Scientist: The target is a DUF2442 domain-containing protein from the Bacteroidota/Chlorobiota group.

Target sequence: MYKKLQHSIHKITSVKVVGPYQLDIRFSDNERKLIDFRPVLSREMYAPLRDVTFFNQVTLDKEVHTIVWPNGADFEPTLLYNWEEYKEELIQRARE

Starting nanobody: QVQLQESGGGLVQAGGSLRLSCAASGSISSINTMGWYRQAPGKEREFVAGITSRGSTYYADSVKGRFTISRDNAKNTVYLQMNSLKPEDTAVYYCAVQDDPWFRVAELLEEDVDYWGQGTQVTVSS

This is the structural model for those sequences.
Amino acid sequence: MYKKLQHSIHKITSVKVVGPYQLDIRFSDNERKLIDFRPVLSREMYAPLRDVTFFNQVTLDKEVHTIVWPNGADFEPTLLYNWEEYKEELIQRARE
Amino acid sequence: QVQLQESGGGLVQAGGSLRLSCAASGSISSINTMGWYRQAPGKEREFVAGITSRGSTYYADSVKGRFTISRDNAKNTVYLQMNSLKPEDTAVYYCAVQDDPWFRVAELLEEDVDYWGQGTQVTVSS
């Protein structure tokens, strides 16, 4: 059973690519998270993001305060803020 | 646990407009992606447009500039405004929902769809 997301307002204010599949993300409370997406990209739903050239096209959507890719993909900001808590679940999750 | 009800289909002359609606009911989370697929006779089902619960949109190249997807999150309802309709837009239009709380993709892949509507017919006459 997946852990229920803890809802809080976590607005992303900047994103920077700092390595292969690695993002430096700043939130409105001045928290900064360095996230390595490689461990979670093996699932089929993430397939476009496995192309590093495509991955690097991530941008900040300033209207909704999340990061977004050209195909309209985004990760929930609360998940990104609490990445270490959820990443193992994401790695183990199976889509049925 | 989630039921999808499409409406708004019908017969329209080329150049005309239709607005499709799809209301989701049941145990759907507030974090999701909603969208539309279509299937013309003798063709494979194809993506039309998608919109995430945060408002990100994506359109198939064949409909860009003519179709607009929108949603009312309070009603769990997605809309497809179809303008400048062509006979090649004739198809059954299916509402599609991906209910994933962590990752959303407006370009909703068919294999990632968790719930499908029953479809509504759109017929564009020349």

Colleague: All structures and binding effects here come from computation, not measurement.

Scientist: If the starting nanobody acquires Q98M and A106T in CDR3, which way does binding move?

Colleague: Downward, most likely. Neither version settles into a reliable position on the target, so contacts cannot explain why. The starting design remains the incumbent, our best so far.

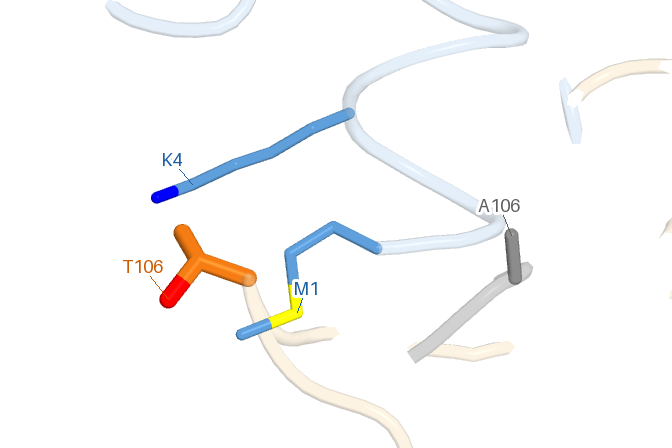
Binder mutation A106T near target M1 and K4, with the old binder laid onto the new pose, the old side chain gray, the new one orange and target residues blue. Here and below, any dashes link polar atoms that lie close in one sampled model; the text goes by what most predictions agree on, which may be fewer bonds.

Scientist: With E107Q in CDR3, does the binder become less sticky?

Colleague: No, it is predicted to become stickier, and this mutant is the new incumbent. A credible pose appears, with a backbone-to-backbone hydrogen bond between binder Q107 and target N71. That bond needs no particular side chain, so the benefit may come from removing negative charge against a rather acidic site.

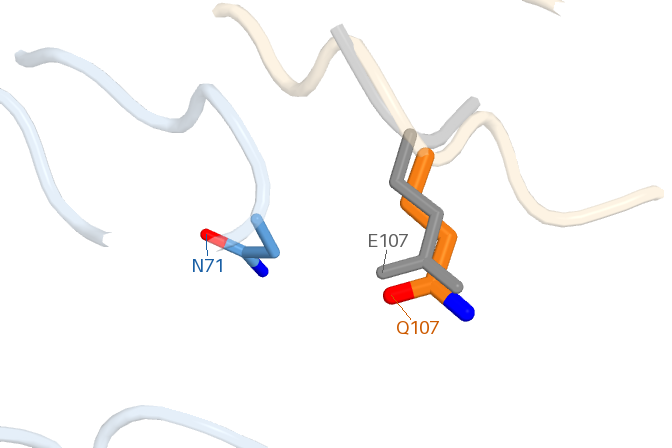
Binder mutation E107Q with target N71.

Scientist: Predict how S30V in CDR1, G55A in CDR2, and W102Y and D112G in CDR3 together affect complex formation.

Colleague: It is predicted to be strongly favoured, and all four carry forward. Binder W102 rests against target E76, L79 and Y86. Y102 keeps the latter two and the backbone bond to E76, reaches target Y2, L5, E89 and L90, and hydrogen-bonds to E89 and the K3 backbone. Binder D100 and P101 also engage target Y2. Binder positions 30 and 55 make no steady contact, while 112 largely releases target M45. Tyrosine's ring and hydroxyl plausibly suit this partly polar pocket, though no mutation is isolated.

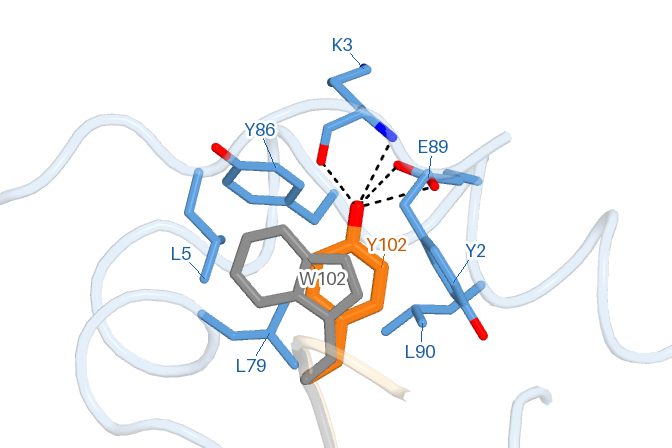
Binder mutation W102Y among target Y2, K3, L5, L79, Y86, E89 and L90.

Scientist: Suppose the incumbent acquires Y102M. Where does binding go?

Colleague: Downward, most likely, so tyrosine stays. Methionine retains target Y2, L5, L79 and the E76 backbone bond, but loses Y86, E89, L90 and the bond to K3. A flexible, greasy chain apparently cannot replace a ring tipped with a hydroxyl.

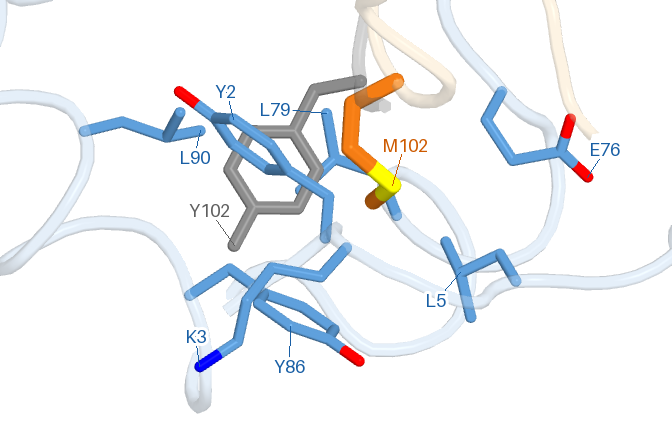
Binder mutation Y102M among target Y2, K3, L5, E76, L79, Y86 and L90.

Scientist: Is the binder less sticky with T52E in CDR2 and L109I in CDR3?

Colleague: Yes, far less by prediction, and neither is kept. Binder T52 only grazes target G72, whereas E52 puts negative charge near target D74. I109 turns glancing contacts with target E44, M45 and P48 into packing, so repulsion seems the likelier culprit.

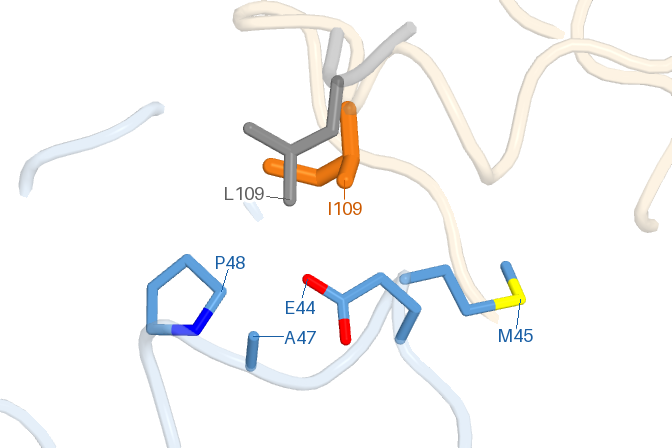
Binder mutation L109I with target E44, M45, A47 and P48.

Scientist: What does V30N in CDR1 do to complex formation?

Colleague: It is predicted to favour it, giving a new incumbent. Binder V30 has no steady partner, and N30 merely brushes target Y2. A polar residue may suit this peripheral spot, but the contacts explain little.

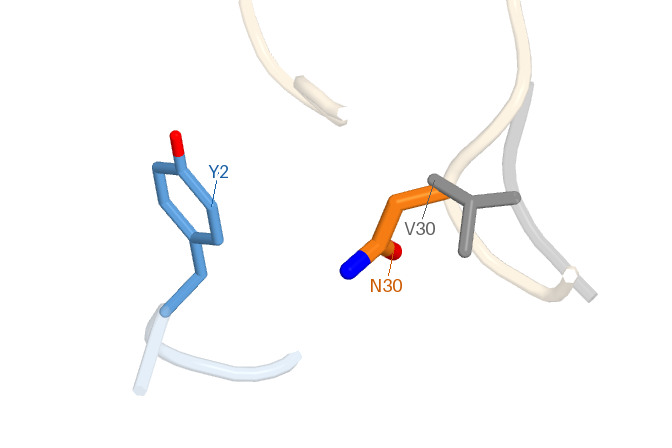
Binder mutation V30N with target Y2.

Scientist: If the incumbent gains V105L in CDR3, which way does binding move?

Colleague: Sharply downward, most likely, so valine stays. Binder V105 sits against target A73. Leucine also reaches target N71, but neighbouring binder A106 loses its backbone bond to that residue. The longer side chain may push the backbones apart.

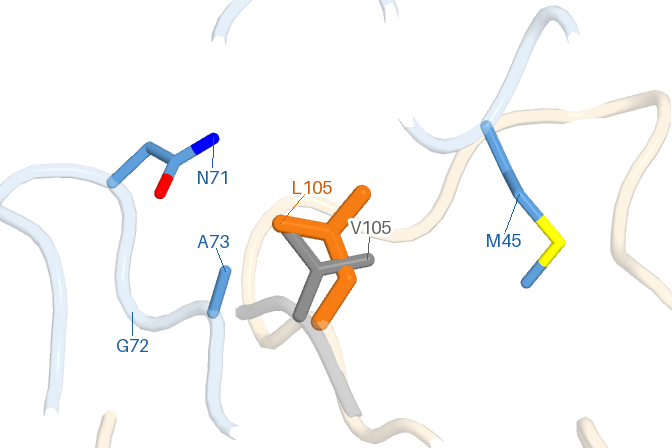
Binder mutation V105L with target M45, N71, G72 and A73.

Scientist: Does pairing V105L with R104N make the binder less sticky?

Colleague: Yes, much less in the prediction, and both are dropped. Binder R104 forms salt bridges with target D74 and E76, while asparagine keeps only the backbone bond to D74. Binder A106 again loses its bond to target N71. A new bridge from binder R54 to target D74 apparently cannot compensate, though R104N's own cost is unclear.

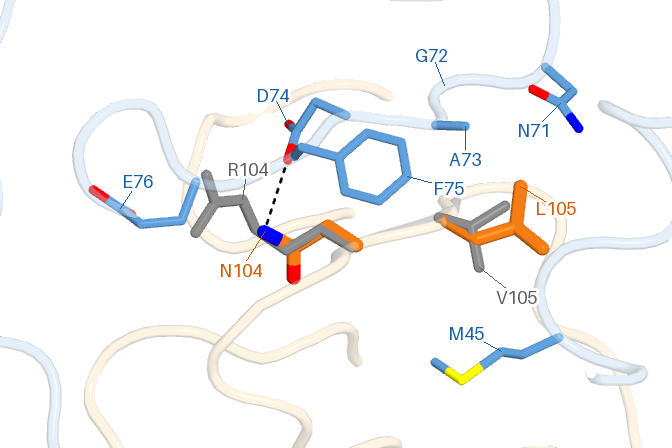
Binder mutations R104N and V105L with target M45 and N71 through E76.

Scientist: Predict complex formation with N30S, Y102W, Q107E and G112D together.

Colleague: It is predicted to be strongly disfavoured, so the incumbent stands. These reversions leave only G55A. Tryptophan loses the hydrogen bonds to target K3 and E89, and binder S30, D100 and W102 all lack their positions' former contact with target Y2. Binder E107 keeps its backbone bond to target N71 and D112 leans on target M45, but both add negative charge. The blame may be shared.

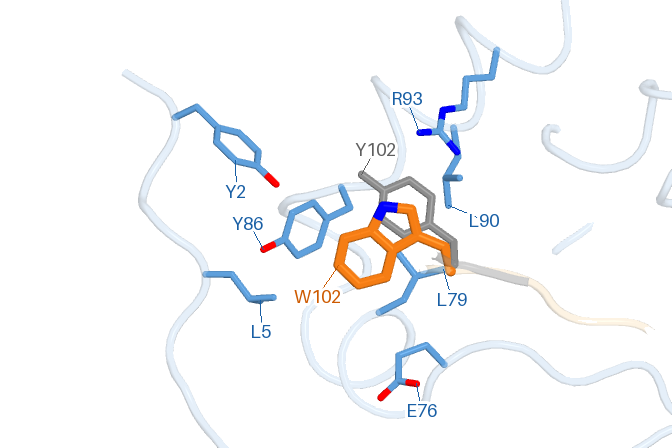
Binder mutation Y102W among target Y2, L5, E76, L79, Y86, L90 and R93.

Scientist: Where would binding go with D99A, D100M, E111R and G112F, all in CDR3?

Colleague: Downward, most likely, and none is kept. Binder positions 99 and 100 lose their hydrogen bonds to target Y2, and binder Y102 loses its bond to target E89. Binder M100 reaches target R93, R111 still meets target E44, and F112 covers E44 and M45. The added packing seemingly cannot repay the lost polar contacts.

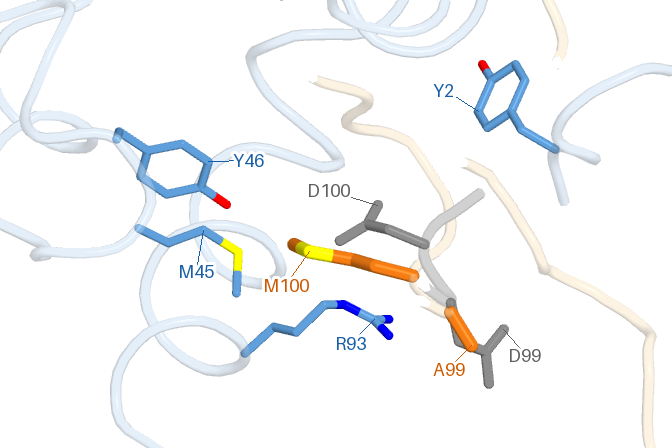
Binder mutations D100M and D99A with target Y2, M45, Y46 and R93.

Scientist: With D100N and L109I, is the binder less sticky?

Colleague: Yes, it is predicted to be, so the incumbent holds. Binder N100 keeps the hydrogen bond to target Y2 but leaves target M45. I109 settles on M45, giving up light contact with target E44, A47 and P48. Either mutation could be responsible.

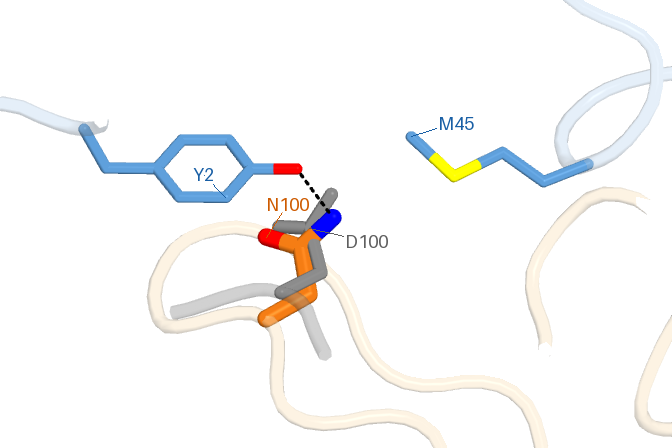
Binder mutation D100N with target Y2 and M45.

Scientist: How does Y58N in CDR2 affect complex formation?

Colleague: It is predicted to disfavour it strongly, so tyrosine stays. Binder Y58 lies against target N71, which the shorter asparagine scarcely reaches. The broad ring may support the target loop that CDR3 also grips.

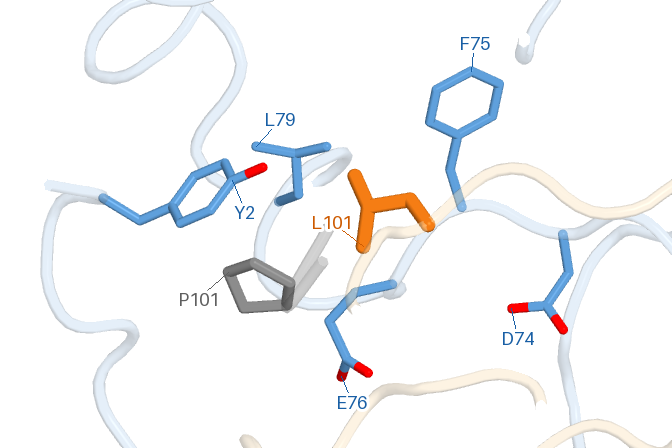
Binder mutation P101L, laid onto the earlier design's pose, with target Y2, D74, F75, E76 and L79.



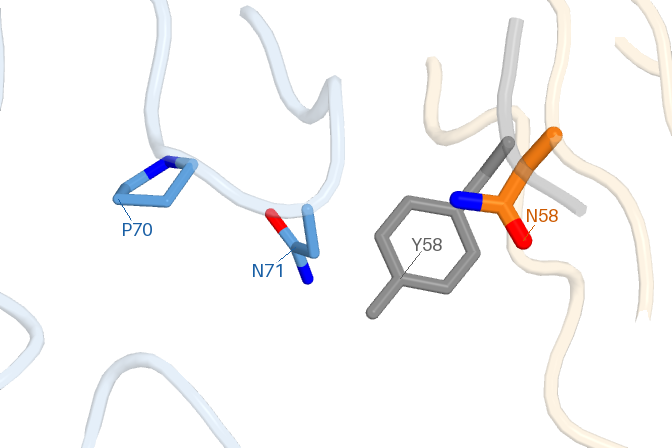
Binder mutation Y58N with target P70 and N71.

Scientist: Just before Y58N comes a mutant of the same incumbent with P101L and V105G in CDR3. What is its effect on complex formation?

Colleague: It is predicted to be strongly disfavoured, and neither mutation is kept. Binder P101 rests on target Y2 and V105 on target A73, but the mutant has no dependable pose. Losing a rigid proline while adding a flexible glycine may loosen the loop.

Scientist: Does G112S make the binder less sticky?

Colleague: No, it is predicted to be about equally sticky, so glycine stays. Where binder G112 skims target M45, serine packs against it and hydrogen-bonds to its backbone. Binder D100 also gains a salt bridge to target R43. Extra contacts need not bring a net gain.

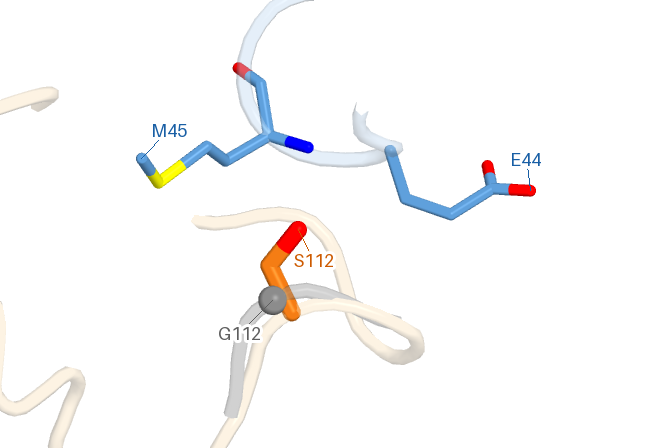
Binder mutation G112S with target E44 and M45.

Scientist: Predict complex formation with R54K in CDR2 plus D100N.

Colleague: It is predicted to be favoured, and both join the incumbent. Binder position 54 trades a salt bridge with target E76 for packing against target V64. N100 still touches target Y2, without the hydrogen bond or the M45 contact. These contacts do not explain the gain, and D100N also appears in a losing pair, so credit stays unassigned.

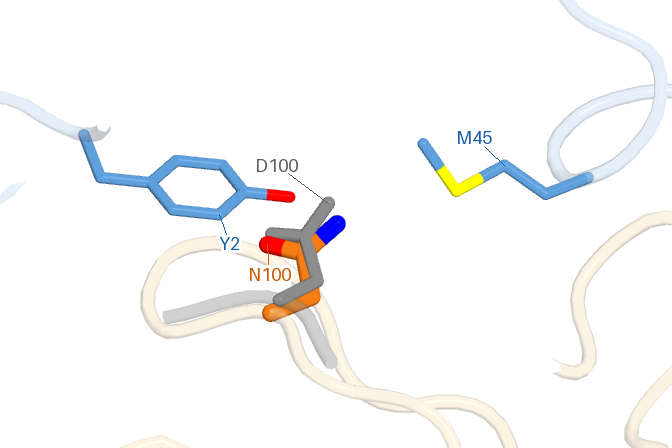
Binder mutation D100N beside target Y2 and M45.

Scientist: If the incumbent acquires Q98V, which way does binding move?

Colleague: Steeply downward, most likely, so glutamine stays. Binder Q98 hardly touches target M45, yet with valine no reliable pose remains. Glutamine may help shape CDR3 from its base.

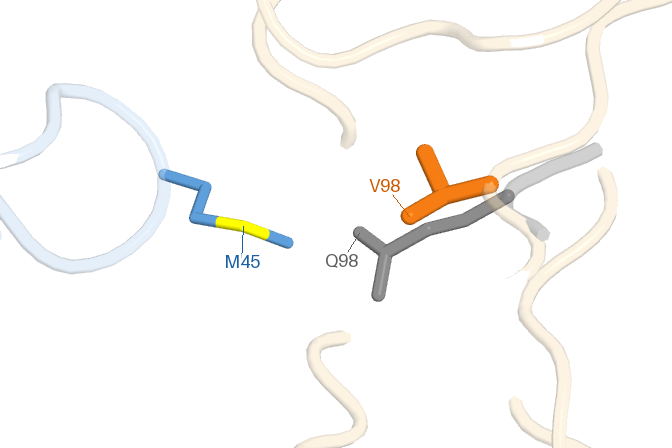
Binder mutation Q98V with target M45.

Scientist: And is the binder less sticky with V105G alone?

Colleague: Yes, far less by prediction, and valine is retained. Its packing on target A73 dwindles to a graze of G72 and A73. Binder Q107 gains a hydrogen bond to target N71, but backbone bonds from binder A106 to N71 and binder D99 to target Y2 disappear. Since leucine also fares badly, valine's size seems to fit this spot.

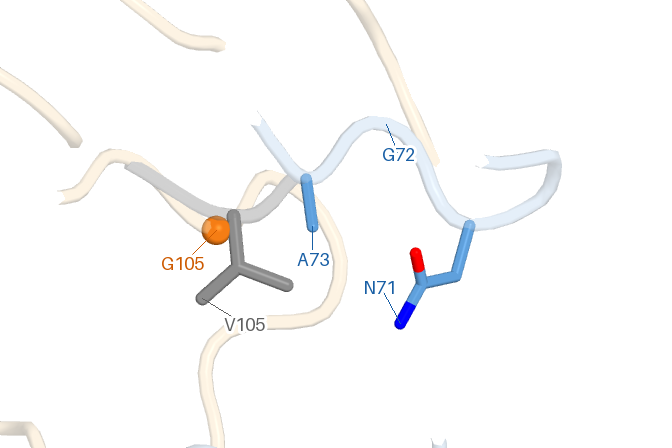
Binder mutation V105G with target N71, G72 and A73.

Scientist: Which design is best overall?

Colleague: The one carrying S30N, R54K, G55A, D100N, W102Y, E107Q and D112G. It is predicted to bind far better than the start, with a confidently modelled interface.

Final sequence: QVQLQESGGGLVQAGGSLRLSCAASGSISNINTMGWYRQAPGKEREFVAGITSKASTYYADSVKGRFTISRDNAKNTVYLQMNSLKPEDTAVYYCAVQDNPYFRVAQLLEEGVDYWGQGTQVTVSS

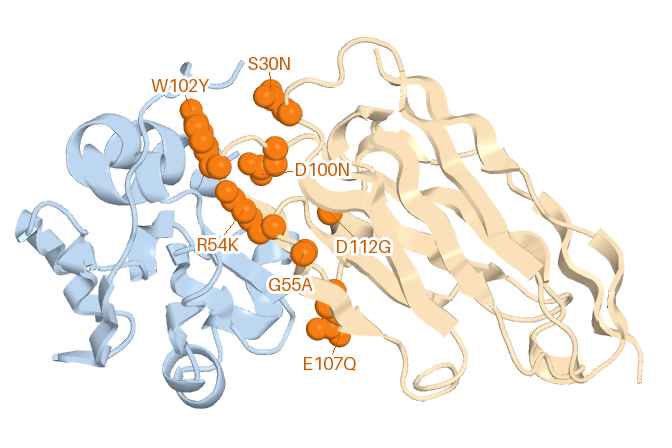
The final complex, with the target pale blue, the binder pale orange and side chains that differ from the start as orange spheres.

Scientist: What does this target want from a binder?

Colleague: The predictions favour a CDR3 whose backbone, at positions 102, 104, 106 and 107, pairs with target E76, D74, G72 and N71. Along it, they favour tyrosine at 102 for packing and hydrogen bonds, compact valine at 105 and neutral glutamine at 107. In the best model, binder F103 lies against target Y46, A73 and F75, R104 bridges target D74 and E76, and binder residues 99 to 101 hold target Y2.

They also favour keeping the binder's aromatic Y58 and polar Q98 and N30. They argue against resizing position 105 and, less certainly, against placing negative charge near target D74 or replacing binder P101 or R104.